# Shaping a nanobody against the DNA-binding protein GAH_00148

The target is the DNA-binding protein GAH_00148, or possibly one domain of it. The site spans two helical stretches and the loop after the second, and the binder is a 121-residue nanobody.

Target sequence: MDDLEEIRRRKLMELQAQRQKELEELARQEEMARKIQEQKKAILRVILEPEARERLTRIRLAHPEVAEAVENQLIALAQSGRLRSKISDEMLKEILRRAMPQKRETKIIRK

Starting nanobody: QVQLQESGGGVVGPGGSLRLACAFSGRTSGILFVAWFRQTPGEERDFVAAILLANGTPSYGDFVEGRFTITRDNAKNTVNLQMNFLKPEDTADYYCAALRGVSPGELETYWGQGTQVTVSS

Backbone model:
């Protein structure tokens, strides 16, 4: 009986330690993700016209993977030094059209 | 690795002008832009202006309404913010920031210590 209680107590402590380690790693990953998103927001604010930035925000709500891909392409364009002016809403629409070549049945509503 | 030093803050009356300067040094290759942010107590930092270092293109926050002008002096590694027609709501700590590309998709942000701007009513 005393041995069985000690085994249960040891197992509980091990499970709690494992859970604490998992929670700490999750918190670290969330903090890194927040920092990355803040940096991306900063550069996108500088390189996009307001209307284009608003459109990209709407796309992020509906299609976060598409928004992420386009954002990374825009940031890479800025890093290359080939950006001559801010990206207008018209330019963003063209970039989106090329980045989302949905051919047939599964497509984004255009209007 | 990038050091930023602000100057030019102070106290001015409504309608007055101030010129902030941000001198940047250290590992300056790969800096994409230098920006100004401002912060009032209890708020997140608010975007004021930025300038792309590759081509000098400026960007401004909506509240600026044509009152501020950001420029750079390549010879001095300095970015200036000319602030005109100052209002009491422009009172804040103004921070210079640099965003540097480390590698494709990896960015680092550097902040200065800040300079206080007070517009007394």
């Amino acid at each position: 009986m005393d041995d069985l209680e000690e085994i249960r107590r040891r197992k509980l402590m091990e499970l709690q330690a494992q859970r604490q380690k998992e929670l700490e790693e999750l918190a670290r990953q969330e903090e890194m993700a927040r920092k990355i998103q803040e940096q991306k927001k900063a550069i996108l604010r500088v390189i996009l016209e307001p209307e284009a930035r608003e459109r990209l925000t709407r796309i992020r709500l509906a299609h976060p993977e598409v928004a992420e891909a386009v954002e990374n392409q825009l940031i890479a364009l800025a890093q290359s030094g080939r950006l001559r002016s801010k990206i207008s809403d018209e330019m963003l629409k063209e970039i989106l059209r090329r980045a989302m070549p949905q051919k047939r049945e599964t497509k984004i509503i255009r209007k | 690795q990038v050091q930023l030093q602000e100057s030019g803050g102070g106290v001015v009356g409504p309608g007055g002008s101030l010129r902030l300067a941000c001198a940047f040094s250290g590992r300056t290759s790969g800096i994409l832009f230098v920006a100004w942010f401002r912060q009032t107590p209890g708020e997140e930092r608010d975007f004021v202006a930025a300038i792309l270092l590759a081509n000098g293109t400026p960007s401004y926050g909506d509240f600026v309404e044509g009152r501020f002008t950001i420029t750079r002096d390549n010879a001095k590694n300095t970015v200036n913010l000319q602030m005109n027609f100052l209002k009491p709501e422009d009172t804040a700590d103004y921070y210079c920031a640099a965003l540097r590309g480390v590698s494709p998709g990896e960015l680092e942000t550097y902040w200065g210590q800040g300079t206080q701007v007070t517009v007394s009513s």

Residues are numbered sequentially along each chain, not by an antibody scheme. All structures and binding effects here are model predictions, so experiments might show something different.

Every replacement is in the nanobody. Each mutant is built on and compared with the template, meaning the best design so far, which changes only when a mutant beats it.

## The binding loops and the target's surface

What does threonine in place of Pro58 do? This CDR2 proline only grazes target Lys86.

Result: Predicted binding is stronger, and this mutant becomes the template. The backbone of Thr58 hydrogen-bonds to target Lys86, while nanobody Ser59 gives up its own bond to that lysine and settles against target Arg45. Removing the proline ring probably lets the strand adjust to the target.

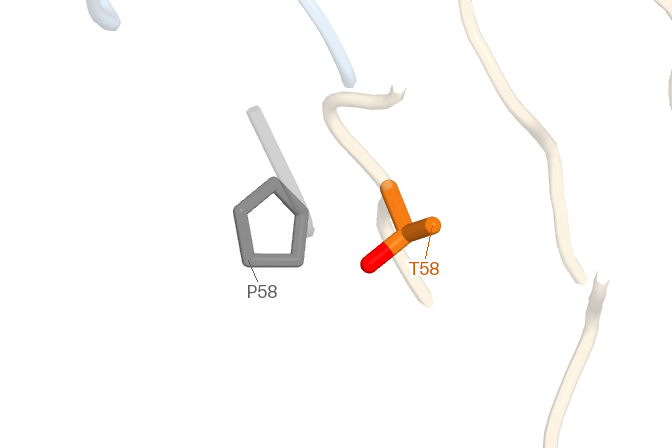
Threonine in place of Pro58, with no target residue near enough to draw; close-ups show old side chains in gray, new ones in orange and target residues in blue. Each close-up shows one of several predicted models, with close polar atoms joined by dashes; a bond that most other predictions lack is treated as absent in the text.

How does glutamine fare in place of Ala98, a CDR3 residue that just brushes target Gln39?

Result: The replacement is predicted to be very harmful, and no reliable binding arrangement emerges. A longer, polar side chain may disturb the base of CDR3, though there are no contacts to confirm this.

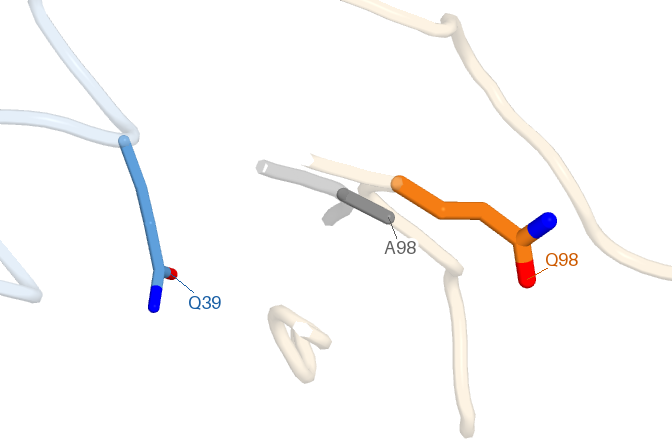
Glutamine in place of Ala98, with target Gln39.

What about phenylalanine in place of Asn55? This CDR2 asparagine hydrogen-bonds to the backbone of target Leu83.

Result: Affinity is expected to fall sharply, and the complex cannot be modelled with confidence. A phenyl ring cannot make the asparagine's hydrogen bond, which may be part of the cost.

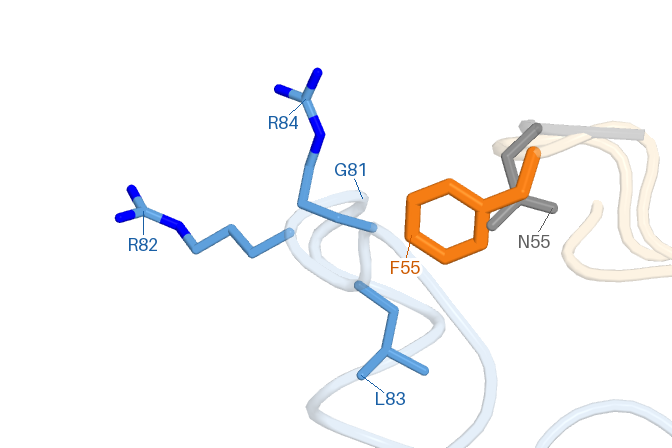
Phenylalanine in place of Asn55, with target Gly81, Arg82, Leu83 and Arg84.

What happens with tyrosine in place of Phe33, the CDR1 ring lying against target Ala42 and Ile43?

Result: Predicted binding is about the same, so the template stays. Tyr33 keeps both contacts and adds a hydrogen bond to target Gln39. The new bond may only repay the cost of taking the hydroxyl out of water.

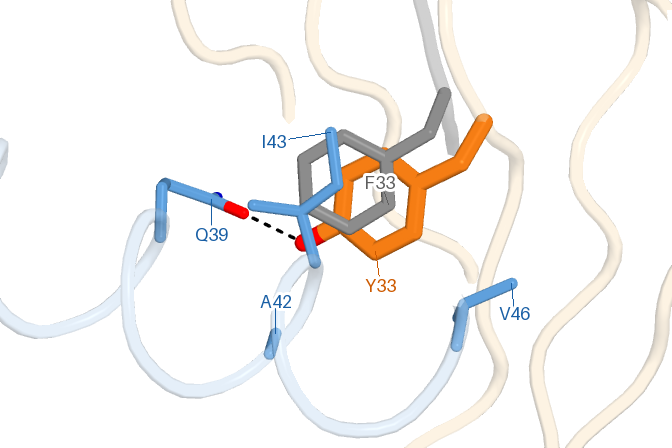
Tyrosine in place of Phe33, with target Gln39, Ala42, Ile43 and Val46.

How does CDR3 respond to proline in place of Gly105 together with isoleucine in place of Leu107? The glycine skims target Gln79, and the leucine rests on target Ile75 and Gln79.

Result: Predicted binding is far weaker, with no dependable placement of the nanobody. Proline restricts the backbone and isoleucine branches close to it, so either could distort the loop. Their effects cannot be separated here.

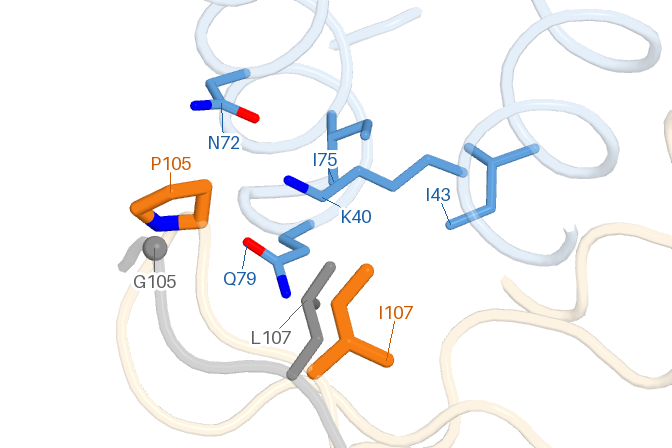
Proline in place of Gly105 and isoleucine in place of Leu107, with target Lys40, Ile43, Asn72, Ile75 and Gln79.

## CDR2, between the target's first helical stretch and its loop

What comes of leucine in place of Thr57, which sits against target Val46 and Lys86?

Result: This replacement is expected to enhance affinity greatly, and it joins Thr58 in the template. Leu57 lies along target Ser85 and Lys86. Elsewhere, nanobody Leu52 gains contact with target Ala78, and nanobody Thr109 with target Ile36. Lysine has a long hydrocarbon stem beneath its charge, which leucine probably covers better than threonine can.

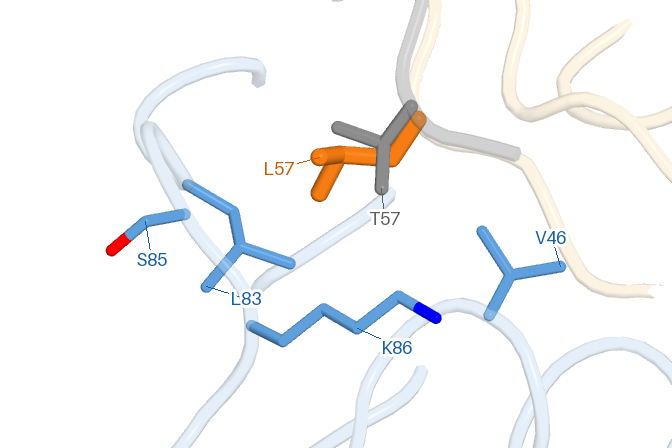
Leucine in place of Thr57, with target Val46, Leu83, Ser85 and Lys86.

What follows from arginine in place of Ser59? The serine nestles against target Arg45 and Val46 and hydrogen-bonds to the backbone of that arginine.

Result: Predicted binding is much weaker, and the model finds no convincing complex. A long side chain is probably hard to fit where serine sits so close to the target backbone. Its positive charge, near target Arg45 and Lys86, could add to the problem.

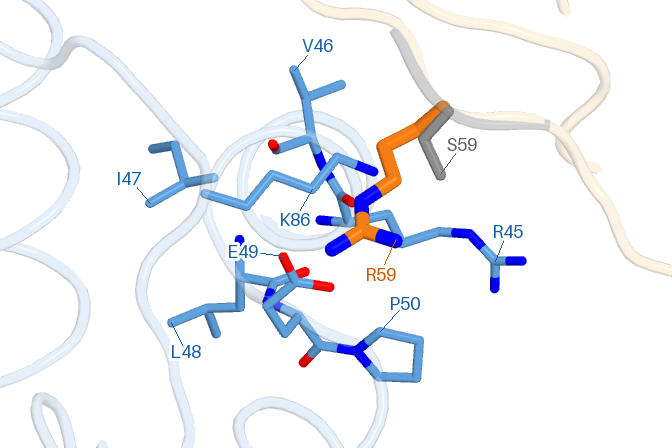
Arginine in place of Ser59, overlaid on the template's pose, with target Arg45 through Pro50 and Lys86.

## CDR3 and CDR1 along the helices

What is the effect of leucine in place of Thr109? This CDR3 threonine touches target Ile36 and hydrogen-bonds to target Gln39.

Result: The change is predicted to be very harmful, leaving the binding arrangement uncertain. Leucine lacks threonine's hydroxyl and has a different shape, either of which might matter in this template. The contacts do not settle the cause.

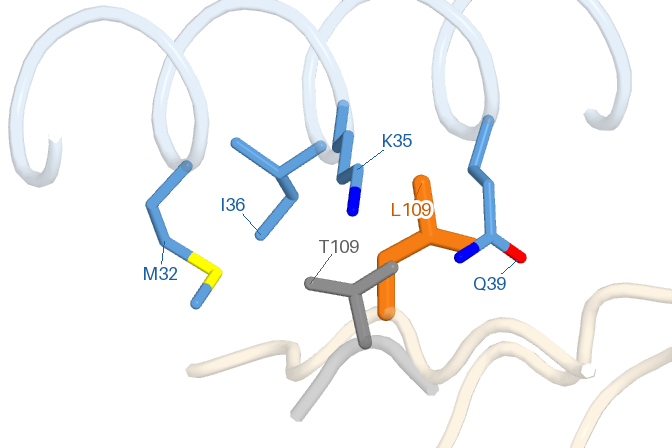
Leucine in place of Thr109, overlaid on the template's pose, with target Met32, Lys35, Ile36 and Gln39.

Now consider isoleucine in place of Val34, paired with valine in place of Gly101. Val34 has no lasting contact with the target, and Gly101 only brushes target Gln79. What do they do together?

Result: The pair is expected to reduce affinity greatly, and no trustworthy complex forms in the model. Such sparse contacts explain little. Added bulk may upset the nanobody's core or the shape of CDR3, but neither replacement can be singled out.

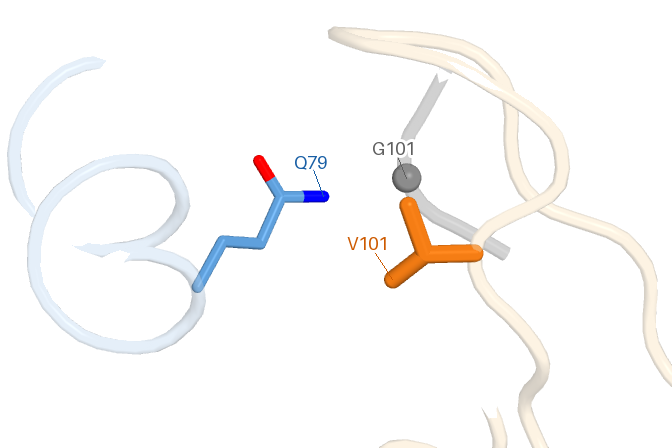
Valine in place of Gly101, with target Gln79.

How about tyrosine in place of Ser103, whose backbone hydrogen-bonds to target Gln79?

Result: Predicted binding is weaker. The hydrogen bond disappears, and Tyr103 makes only glancing contact with that glutamine. The ring may shift the loop's backbone without finding a surface of its own to cover.

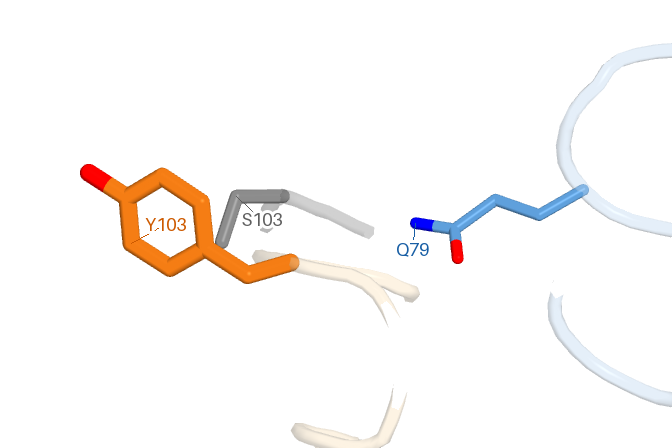
Tyrosine in place of Ser103, with target Gln79.

What does isoleucine in place of Phe33 bring? In the current template, the ring covers target Ala42, Ile43 and Val46.

Result: A large drop in affinity is predicted. Ile33 still reaches target Ile43 and Val46 but misses Ala42. Nanobody Phe47 also loses target Ala42, nanobody Leu52 loses target Ala78, and the salt bridge from nanobody Arg45 to target Glu38 breaks. Since tyrosine is tolerated here, a broad aromatic face seems to matter more than hydrophobicity alone.

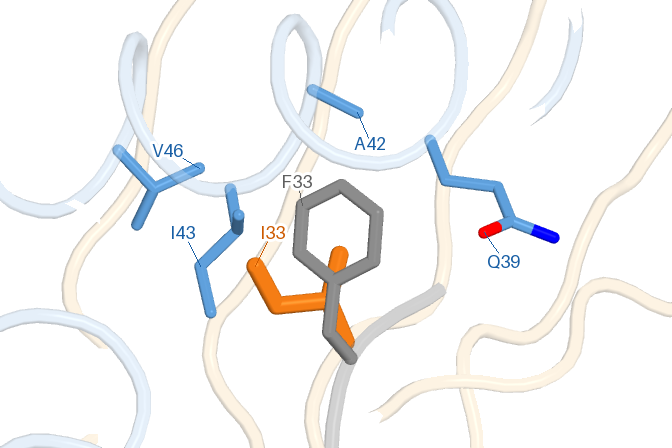
Isoleucine in place of Phe33, with target Gln39, Ala42, Ile43 and Val46.

## CDR2 against the helices

What happens with valine in place of Leu52, which leans on target Ala78?

Result: Predicted binding is far weaker, and the nanobody has no well-defined position on the target. Valine is shorter by one carbon and may fail to reach into the nonpolar space between the helices.

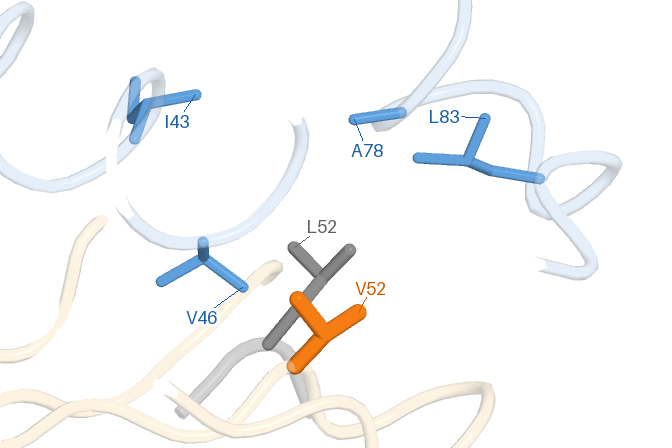
Valine in place of Leu52, with target Ile43, Val46, Ala78 and Leu83.

And isoleucine in place of Ser59, the residue that touches target Val46 and Arg45 and bonds to the latter's backbone?

Result: This is predicted to be very harmful, again without a credible complex. Isoleucine and arginine differ in chemistry, but both are much larger than serine. That suggests a tight spot suited to a small hydrogen-bonding residue.

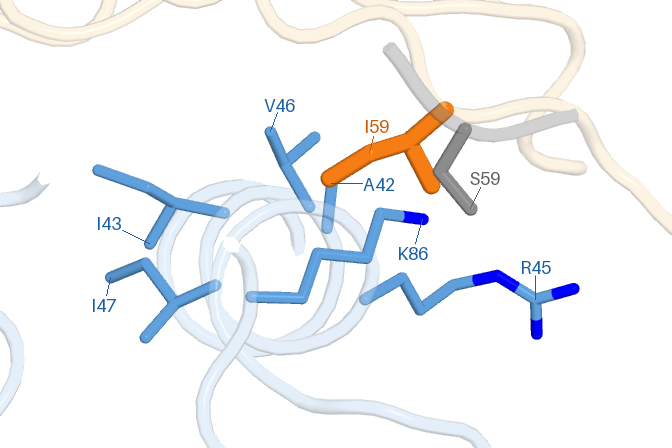
Isoleucine in place of Ser59, overlaid on the template's pose, with target Ala42, Ile43, Arg45, Val46, Ile47 and Lys86.

## Around target Gln39, Gln79 and Leu83

How does isoleucine behave in place of Leu99? This CDR3 leucine lies against target Gln39 and Ile43, and its backbone hydrogen-bonds to the glutamine.

Result: The replacement is expected to reduce affinity sharply. Ile99 touches the same residues but loses the hydrogen bond. Nanobody Ala97 parts from target Gln39, the backbone of nanobody Tyr60 loses its bond to target Arg45, and the salt bridge to target Glu38 goes too. Branching next to the backbone may nudge CDR3 enough to unseat distant contacts.

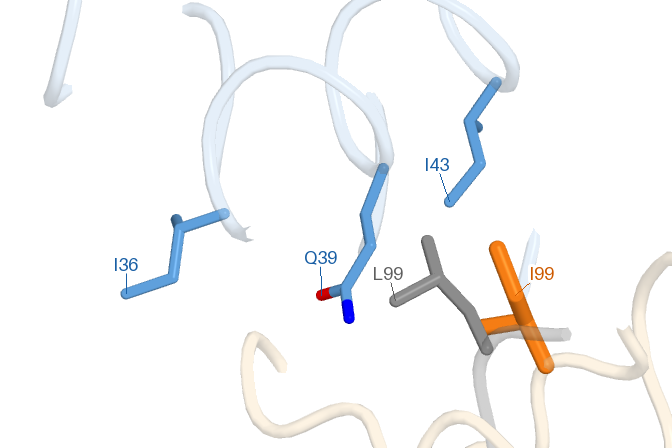
Isoleucine in place of Leu99, with target Ile36, Gln39 and Ile43.

What if phenylalanine in place of Asn55 is combined with glutamine in place of Ala98? In this template, Asn55 bonds to the backbone of target Leu83, and the backbone of Ala98 bonds to target Gln39.

Result: Predicted binding is weaker. Phe55 spreads over target Arg82, Leu83 and Arg84, while Gln98 has no stable contact. Both original hydrogen bonds and the salt bridge to target Glu38 are lost, which probably outweighs the gains. Each replacement alone is predicted to do more harm, but on an earlier template without Leu57, so this does not show that they offset each other.

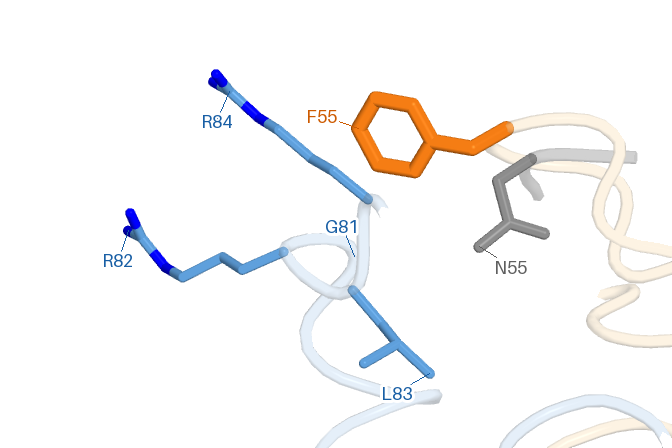
Phenylalanine in place of Asn55, with target Gly81, Arg82, Leu83 and Arg84.

What about alanine in place of Leu99 along with tyrosine in place of Pro104? The leucine contacts target Gln39 and Ile43, with a backbone bond to Gln39, while the proline hardly reaches target Gln79.

Result: Predicted binding is stronger, and both replacements enter the template. Ala99 only grazes the leucine's former partners, but Tyr104 lies across target Asn72, Gln73 and Ala76. The backbone of nanobody Glu106 gains a bond to target Gln79, nanobody Leu107 reaches target Ile43, and nanobody Thr109 trades its bond to target Gln39 for simple packing. The ring may add useful surface while alanine leaves CDR3 room to settle, though neither is tested alone.

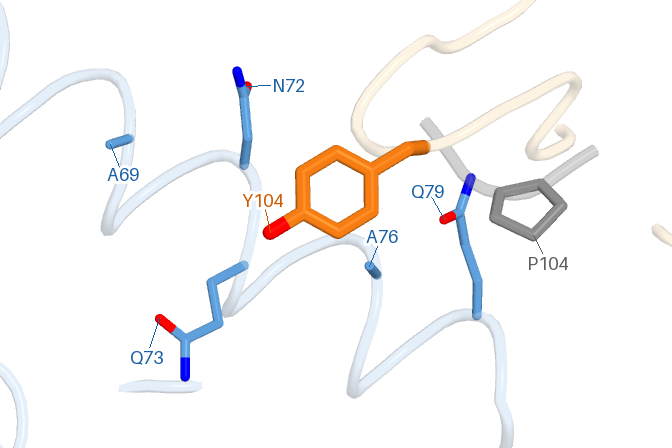
Tyrosine in place of Pro104, with target Ala69, Asn72, Gln73, Ala76 and Gln79.

What does asparagine do in place of Gly105, which now lightly touches target Lys40, Asn72, Ile75, Ala76 and Gln79?

Result: The replacement is predicted to be harmless but no help, so glycine stays. Asn105 meets target Asn72, and its backbone bonds to target Gln79. Meanwhile nanobody Tyr104 loses target Gln73 and nanobody Leu107 loses target Ile43, so gains and losses may cancel.

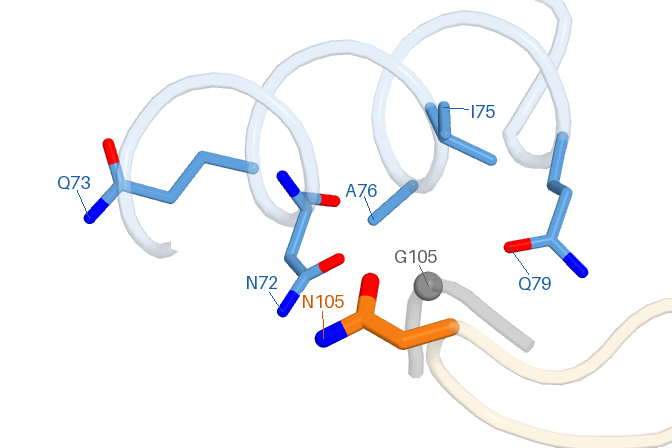
Asparagine in place of Gly105, with target Asn72, Gln73, Ile75, Ala76 and Gln79.

How does glycine in place of Asn55 combine with phenylalanine in place of Thr109? The asparagine bonds to the backbone of target Leu83, and the threonine rests on target Ile36 and Gln39.

Result: Predicted binding is essentially unchanged, and the template stands. Gly55 makes no steady contact, while Phe109 keeps threonine's partners and adds target Lys40. Nanobody Ala98 loses its backbone bond to target Gln39, and nanobody Tyr104 slips off target Asn72 and Gln73. The extra packing may balance these losses. In this setting, position 109 can evidently hold a large side chain.

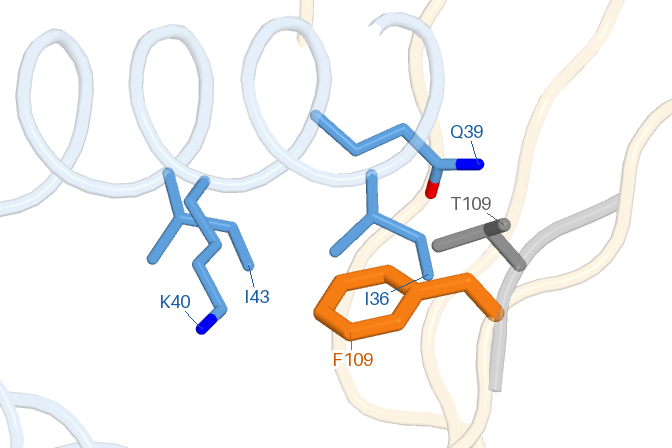
Phenylalanine in place of Thr109, with target Ile36, Gln39, Lys40 and Ile43.

## What this target wants from a binder

The best design carries leucine in place of Thr57, threonine in place of Pro58, alanine in place of Leu99 and tyrosine in place of Pro104. Its interface is modelled with confidence, and its predicted binding is far stronger than the starting nanobody's.

Final nanobody: QVQLQESGGGVVGPGGSLRLACAFSGRTSGILFVAWFRQTPGEERDFVAAILLANGLTSYGDFVEGRFTITRDNAKNTVNLQMNFLKPEDTADYYCAAARGVSYGELETYWGQGTQVTVSS

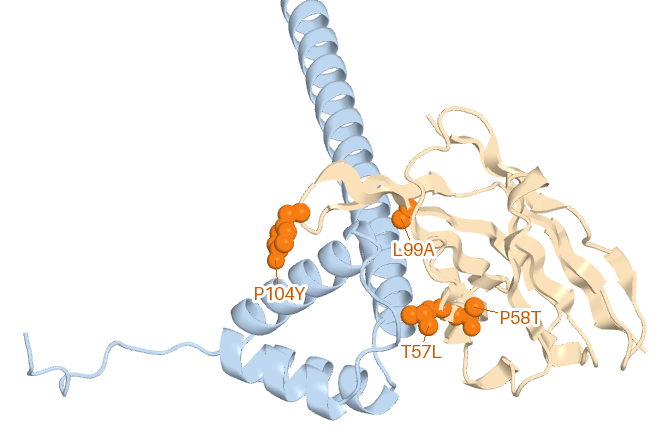
The whole final complex, with the target in pale blue, the nanobody in pale orange and side chains that differ from the start as orange spheres.

The predictions favor nonpolar cover for the target's helices: an aromatic ring at nanobody position 33 over target Ala42 and Ile43, and leucine at 52 reaching target Val46 and Ala78. Along the target's loop, they favor leucine at 57 against Ser85 and Lys86, with threonine rather than proline at 58. A small serine at 59 suits the close approach to the backbone of target Arg45.

In CDR3, they favor alanine at 99 paired with tyrosine at 104, whose ring covers target Asn72, Gln73 and Ala76. Backbone hydrogen bonds anchor this region, from nanobody Ala98 and Tyr110 to target Gln39, and from nanobody Ser103 and Glu106 to target Gln79. The framework contributes as well, with nanobody Arg45 forming salt bridges to target Glu31 and Glu38.

The predictions argue against bulk at nanobody positions 59, 98 and 103, phenylalanine at 55 and leucine at 109. They also disfavor isoleucine at 33 or 99 and valine at 52, however conservative those look. Extra contacts alone are not enough: the favored replacements add to the interface while keeping its backbone anchors and framework salt bridge largely in place.